Binding a GntR-type helix-turn-helix protein with a nanobody

How can a binder cover a surface where oily leucines sit among charged and polar side chains? Burying the leucines is generally favorable, but burying their polar neighbors strips away water whose hydrogen bonds need replacing. That is the problem posed by this largely helical site on an HTH gntR-type domain-containing protein from Micromonosporaceae.

Target sequence, possibly one domain of the protein: MPIEPHLDRVLRLIRENIAAGTWPPGHKLPTHRQLAEEYGVGMTTIRQAVLLLRTTGELNGHQGVGVFVPDKG

Starting nanobody: QWQLVESGGGLVQAGGSLRLSCTASGFTVSDHPMGWYRQTAGNEREWVALIFGGGGTLYADSVKGRFTISRDNAKNTVYLQMNSLKPEDTAVYYCAAVIFDDDDDDDESYPYWGQGTPVTVSS

Predicted structure:
């Protein structure tokens, strides 16, 4: 499956933060805008990365609250 | 106004193939992530496949290697080619467009659903 180099890098960075415990279970992620600025990518790349990770269950979204690392997962 | 219309569902024997279509109006399919989901009685909708605006695709593990999502921008249509069908693939299949609402820094996204097309795979 081809993935843009920016998207692949963002996915890796987010997954590393989760795996290393930098973002522990229940942790609220920075906003899409904050992640775009931090990683030096556009908003479209962040939206795609977060959508992918929410779709696979690696992240949870809560309407009106934000995006979180799941408990035990 | 947005509309998603799925078609191509039906009855097929195990090992057979079907191609589902999802034709959009009111928006351009390449401007949004588009996905296929499926639902069996008594269960929540389960993600099957996604296609991003740039053409990248993602599949649930249960369908990898058997299903292919694709897009025809000229027809404003997304497809799901389903091969090597199993009885476990029996479900109502829904097309969805992902809408992002992150202008307020709450980072929300919502599916916009089609009406669904039933697929039955007989053993």
């Amino acid at each position: 499956m081809p993935i843009e180099p920016h998207l692949d890098r963002v996915l890796r960075l987010i997954r590393e933060n989760i795996a290393a415990g930098t973002w522990p279970p229940g942790h609220k992620l920075p906003t899409h805008r904050q992640l775009a600025e931090e990683y030096g990518v556009g908003m479209t790349t962040i939206r795609q990365a977060v959508l992918l990770l929410r779709t696979t269950g690696e992240l949870n979204g809560h309407q009106g609250v934000g995006v979180f690392v799941p408990d035990k997962g | 106004q947005w509309q998603l219309v799925e078609s191509g569902g039906g009855l097929v024997q195990a090992g057979g193939s079907l191609r589902l279509s999802c034709t959009a109006s009111g928006f351009t399919v390449s401007d949004h992530p588009m996905g296929w989901y499926r639902q069996t009685a008594g269960n929540e909708r389960e993600w099957v496949a996604l296609i991003f605006g740039g053409g990248g695709t993602l599949y649930a593990d249960s369908v990898k290697g058997r299903f292919t999502i694709s897009r025809d921008n000229a027809k404003n249509t997304v497809y799901l080619q389903m091969n090597s069908l199993k009885p476990e693939d029996t479900a109502v299949y829904y097309c969805a467009a992902v809408i992002f609402d992150d202008d307020d820094d709450d980072d929300e996204s919502y599916p916009y659903w089609g009406q669904g097309t039933p697929v039955t795979v007989s053993s």

Residues are numbered sequentially along each chain, without an antibody numbering scheme. Every structure and binding outcome here is computed, and none is measured. Each trial mutates the nanobody, starting from the best design so far, and is judged against that design. Mutations carry forward only where stated.

Trial 1. Problem: What does L50V+D107G, in the binding loops CDR2 and CDR3, do? Solution: Predicted affinity falls sharply. Binder L50 lies against target L51, while binder D107 touches target T31 and H32 and hydrogen-bonds to the H32 backbone. The variant cannot be placed reliably on the target. Both side chains shrink and may no longer reach their partners, but their effects cannot be separated.

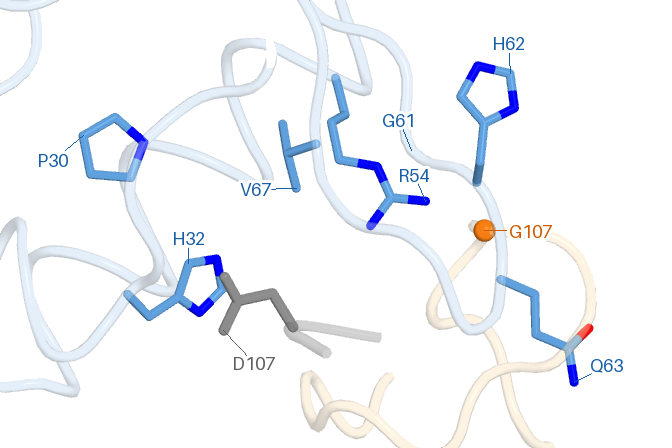
D107G overlaid on the earlier pose near target H32, R54 and Q63, with the old side chain gray, the new residue orange and target residues blue. The close-ups each come from a single predicted structure, whose polar contacts are dashed; the description keeps to bonds found in a majority of the models.

Trial 2. Problem: How does L50S+F100G, in CDR2 and CDR3, fare? Solution: The modelled interaction gets much weaker. Binder L50 and F100 both cover target L51, and F100 also meets target R47. No dependable arrangement emerges for the variant. Serine and glycine probably leave that leucine poorly covered, though either mutation could account for the loss.

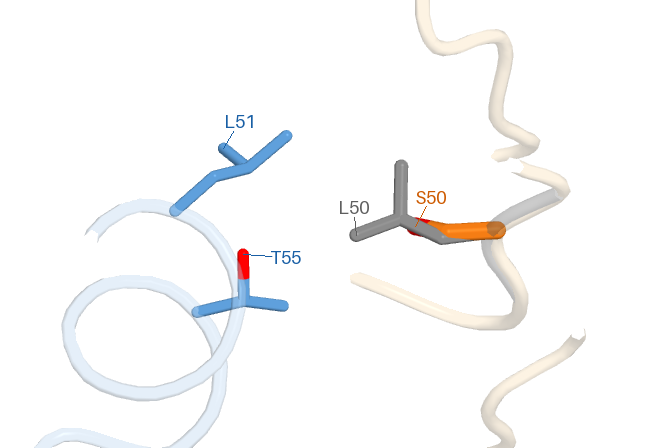
L50S overlaid on the earlier pose, beside target L51 and T55.

Trial 3. Problem: What follows from S109D in CDR3? Solution: Predicted binding is reduced. Binder S109 hydrogen-bonds to target R54, so aspartate might seem a natural salt-bridge partner. Yet the variant's binding geometry is uncertain, and the contacts do not explain why. A nearby opposite charge does not guarantee a useful pair.

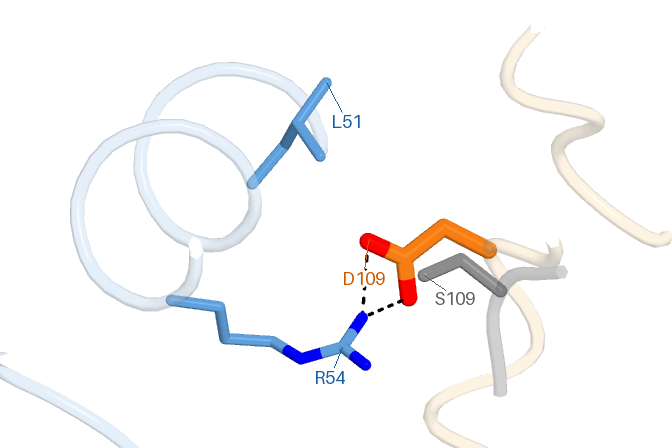
S109D beside target L51 and R54.

Trial 4. Problem: What is the effect of L50K in CDR2? Solution: It is predicted to weaken binding greatly. The original leucine rests against target L51, whereas the lysine variant has no reliable placement. Lysine has a long hydrocarbon stem, but its charged tip is probably costly to bury beside a target leucine.

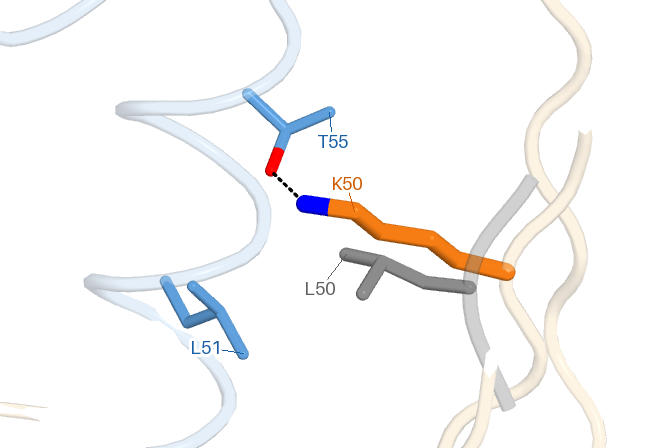
L50K beside target L51 and T55.

Trial 5. Problem: How does E108T in CDR3 compare? Solution: Predicted binding is essentially unchanged. Glutamate touches target Q63 and hydrogen-bonds to the backbone of target G64. Threonine keeps only the Q63 contact, suggesting that neither the negative charge nor that hydrogen bond contributes much overall.

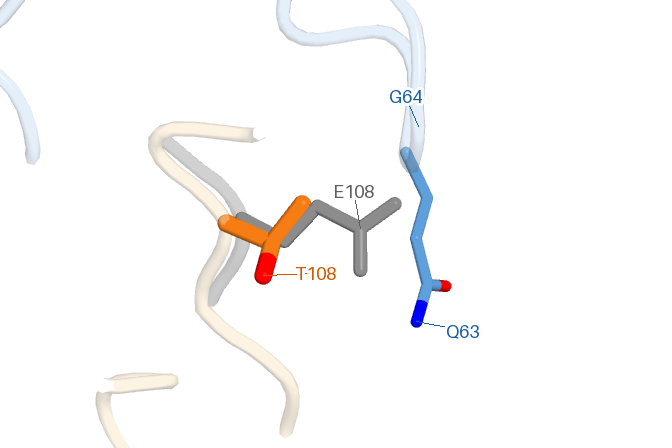
E108T beside target Q63 and G64.

Trial 6. Problem: What happens with G56L in CDR2? Solution: Predicted affinity rises, and G56L carries forward. Glycine only grazes target P2, while leucine brushes target L7, D8, L11 and L52. The nanobody also shifts: its F52, L58 and F100 gain contacts with target L7, T56 and Q48, respectively. Binder L50 leaves target L51, and the hydrogen bonds from binder E108 and S109 disappear. The benefit may owe as much to this reseating as to the leucine's light contacts.

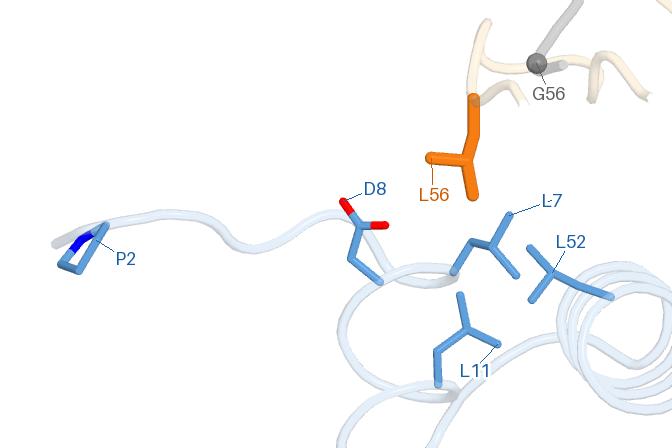
G56L among target P2, L7, D8, L11 and L52.

Trial 7. Problem: What does F100T in CDR3 do? Solution: Predicted binding is greatly reduced. Phenylalanine spans target R47, Q48 and L51, and with threonine the model finds no trustworthy complex. A short, partly polar side chain probably cannot replace the ring's broad contact with this helix.

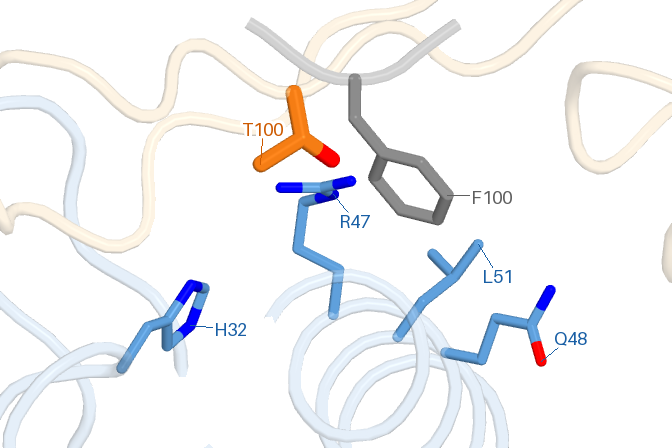
F100T beside target H32, R47, Q48 and L51.

Trial 8. Problem: What comes of L50Y+F100D, in CDR2 and CDR3? Solution: The pair is predicted to diminish binding severely. Beforehand, binder L50 touches target T55, and binder F100 covers target R47, Q48 and L51. The variant's contacts are uncertain. Tyrosine may crowd the interface, and aspartate may sacrifice more nonpolar contact than any attraction to R47 repays, but neither effect is isolated.

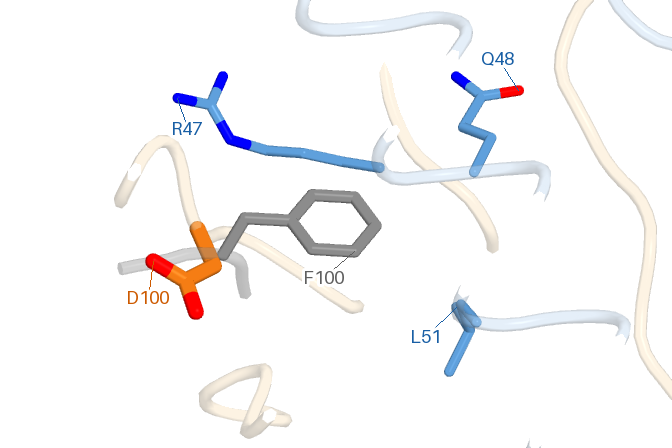
F100D beside target R47, Q48 and L51.

Trial 9. Problem: How does F100L in CDR3 fare? Solution: The modelled interaction gets weaker. Leucine still reaches target R47, Q48 and L51, although a backbone hydrogen bond between binder D107 and target R54 is lost. The penalty is milder than with threonine, which suggests that nonpolar bulk does part of the job and the larger, flat ring does it better.

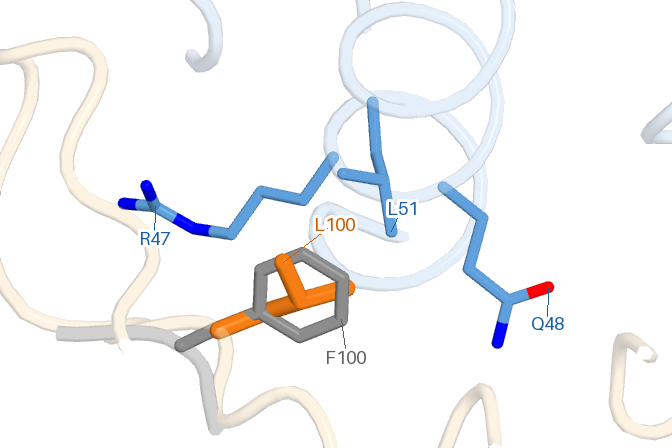
F100L beside target R47, Q48 and L51.

Trial 10. Problem: What is the effect of G53Q in CDR2? Solution: Predicted affinity stays about level. Like glycine, glutamine only skims target Q48. Binder L50 regains target L51, but binder F52 loses target L7, binder F100 loses target Q48, and binder D107 loses its backbone hydrogen bond with target R54. The added side chain seems to rearrange contacts without securing one of its own.

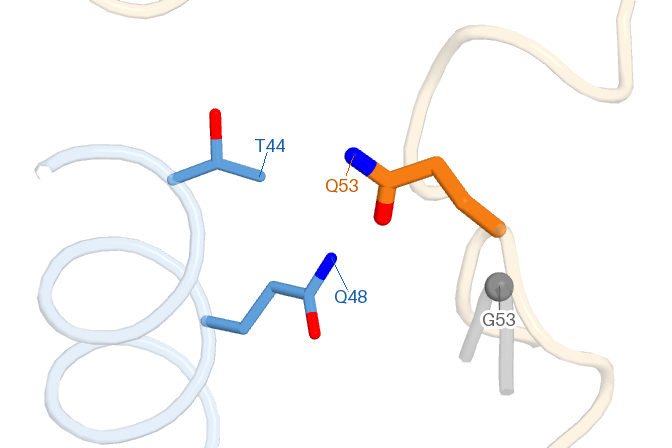
G53Q near target T44 and Q48.

Trial 11. Problem: What follows from P33R+F100E, in CDR1 and CDR3? Solution: Predicted affinity falls steeply. Binder P33 and F100 both sit against target Q48 and L51, with F100 also reaching target R47. The variant has no well-defined binding mode. Placing charges around L51 plausibly spoils the nonpolar fit, though each mutation's share is unknown.

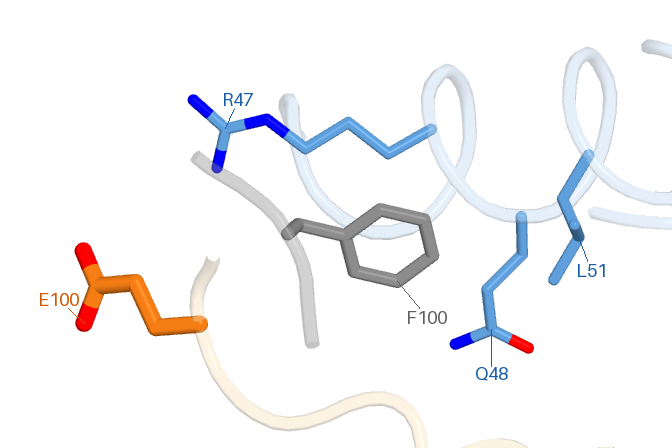
F100E overlaid on the earlier pose, beside target R47, Q48 and L51.

Trial 12. Problem: How does F100M+S109R, both in CDR3, compare? Solution: The modelled interaction becomes far weaker. Binder F100 lies across target R47, Q48 and L51, while binder S109 scarcely reaches L51. The new residues cannot be located with confidence. Flexible methionine may be a poor substitute for the ring, or arginine may be repelled by target R54; this trial cannot distinguish the two.

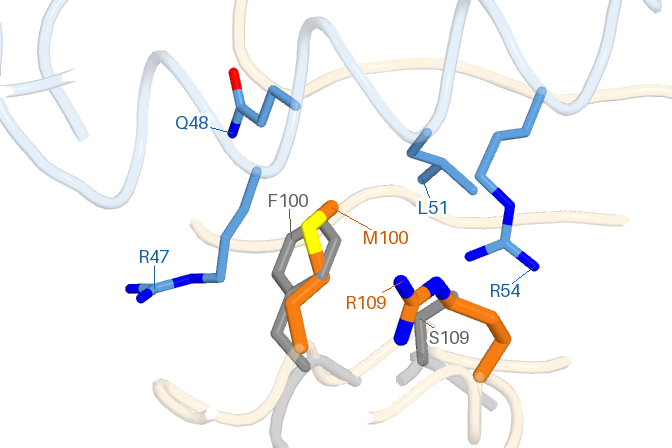
F100M+S109R beside target R47, Q48, L51 and R54.

Trial 13. Problem: What happens with D102Q in CDR3? Solution: Predicted binding holds roughly steady. In the best design so far, aspartate makes only glancing contact with target R47. Glutamine gives a backbone hydrogen bond with that arginine, so a negative charge here appears dispensable.

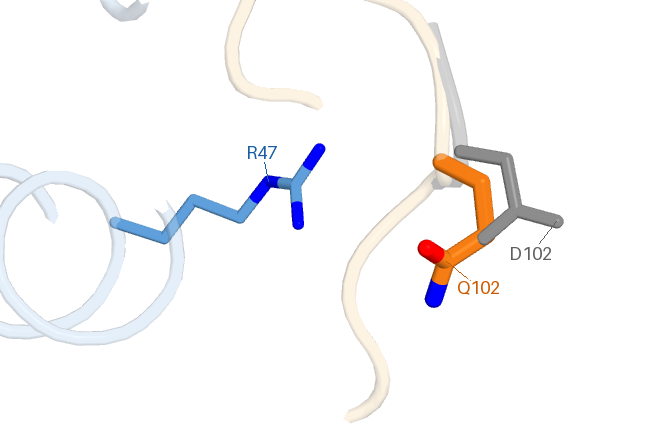
D102Q beside target R47.

Trial 14. Problem: What does G53L in CDR2 do? Solution: It is predicted to boost binding greatly, and it joins G56L in the best design so far. Where glycine hardly meets target Q48, leucine nestles against it and forms a backbone hydrogen bond with it. Binder D106 gains contact with target G64, while binder D104 loses a salt bridge to target R33. Since glutamine brings no gain here, a compact nonpolar shape seems to matter more than added size. Even a polar residue like Q48 offers methylene groups to lean on.

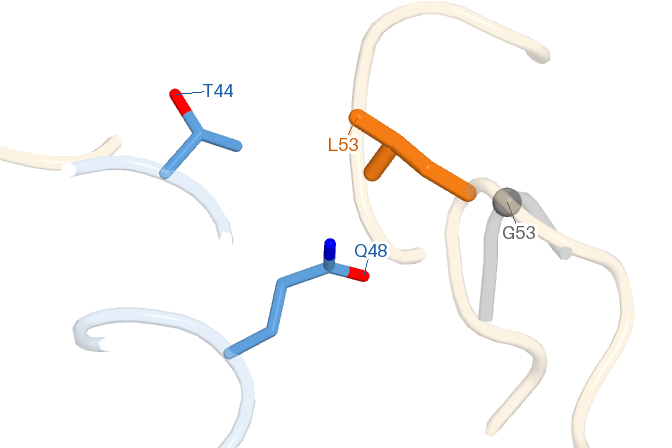
G53L near target T44 and Q48.

Trial 15. Problem: What comes of P33S+D102N, in CDR1 and CDR3? Solution: Predicted binding is sharply reduced. Serine trades proline's contact with target L51 for a hydrogen bond to target Q48. Asparagine has no lasting partner, where aspartate grazes target R47. Binder L53 loses its hydrogen bond to Q48, binder F100 loses contact with Q48, and binder L58 leaves target L52. The new bond may come at the expense of the surrounding fit, but neither mutation can be blamed alone.

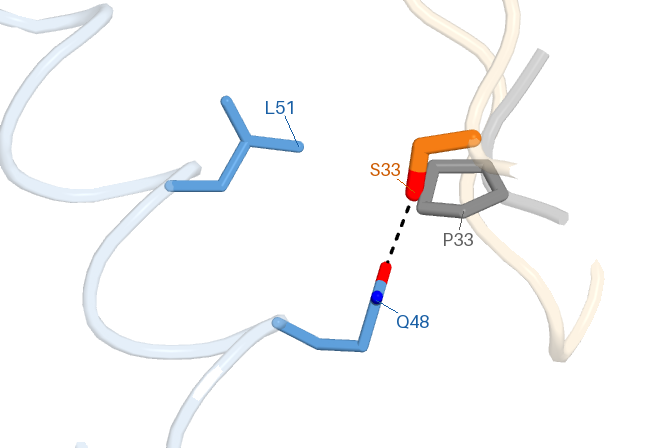
P33S beside target Q48 and L51.

Trial 16. Problem: How does L56K+E108L, in CDR2 and CDR3, fare? Solution: The modelled interaction gets stronger, and both mutations are kept. Binder L56 only brushes target L7, D8 and L52, whereas lysine lies along L7, L11 and L52 and forms a salt bridge with D8. Its stem and tip thus both find suitable partners. At binder position 108, leucine extends the contact with target Q63 to R54, G61 and H62 and adds a backbone hydrogen bond with Q63. Binder D107 gains a hydrogen bond to Q63 but gives up target V67 and R54, including a salt bridge. Either mutation, or both, may supply the gain.

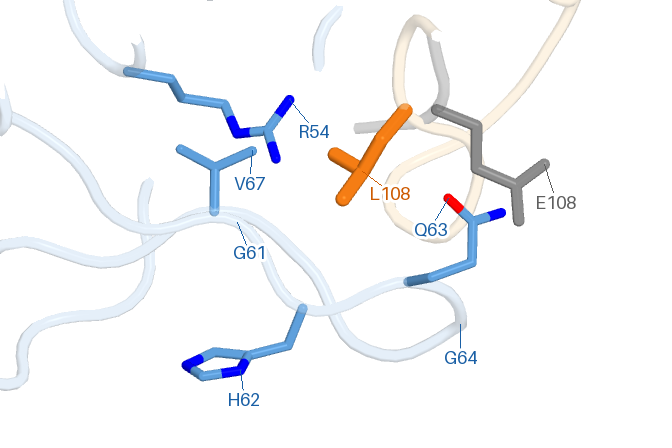
E108L among target R54, G61, H62 and Q63.

Trial 17. Problem: What is the effect of L53I in CDR2? Solution: Predicted affinity is about the same, so leucine stays. Isoleucine preserves both the close fit and the backbone hydrogen bond with target Q48. Binder P33 gains contact with Q48 as binder F52 loses target L7. The position apparently accepts either branching pattern.

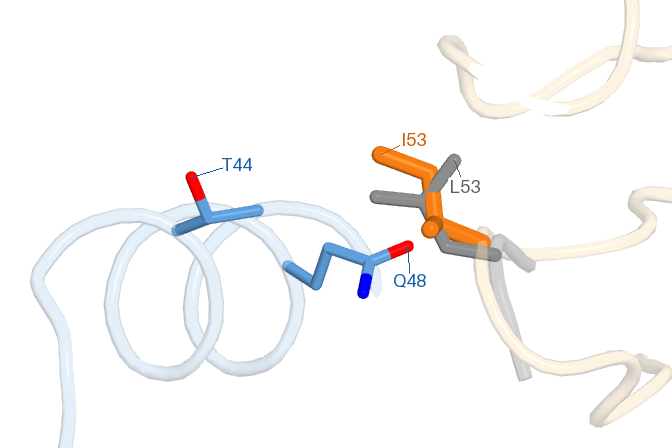
L53I near target T44 and Q48.

The best design overall comes from trial 16. It carries G53L+G56K+E108L relative to the start, its predicted binding is greatly improved, and its interface is modelled with confidence.

Final sequence: QWQLVESGGGLVQAGGSLRLSCTASGFTVSDHPMGWYRQTAGNEREWVALIFLGGKTLYADSVKGRFTISRDNAKNTVYLQMNSLKPEDTAVYYCAAVIFDDDDDDDLSYPYWGQGTPVTVSS

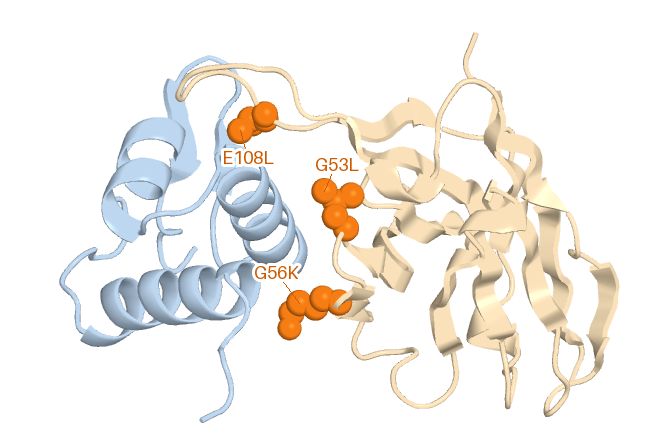
The whole final complex, with the target pale blue, the binder pale orange and the side chains of G53L+G56K+E108L as orange spheres.

The predictions favor a binder that gives nonpolar cover to the target helix bearing R47, Q48, L51, L52 and T55. Binder P33, V98 and F100 gather around target L51, while binder W47, L50, F52 and L58 extend the cover along the helix. Phenylalanine is the best residue tried at binder position 100, and position 53 favors leucine or isoleucine against target Q48.

At the edges, the predictions favor binder K56, beside target D8 and its neighboring leucines, together with binder L108 against target G61 to Q63. Neither binder position 102 nor 108 appears to need an acid. The changes to avoid are small or polar replacements for F100, lysine at 50 and aspartate at 109. Other replacements for L50 or P33 also look risky, although they appear only in paired mutations. Across this site, a new charge or hydrogen bond looks useful only when the surrounding nonpolar fit survives.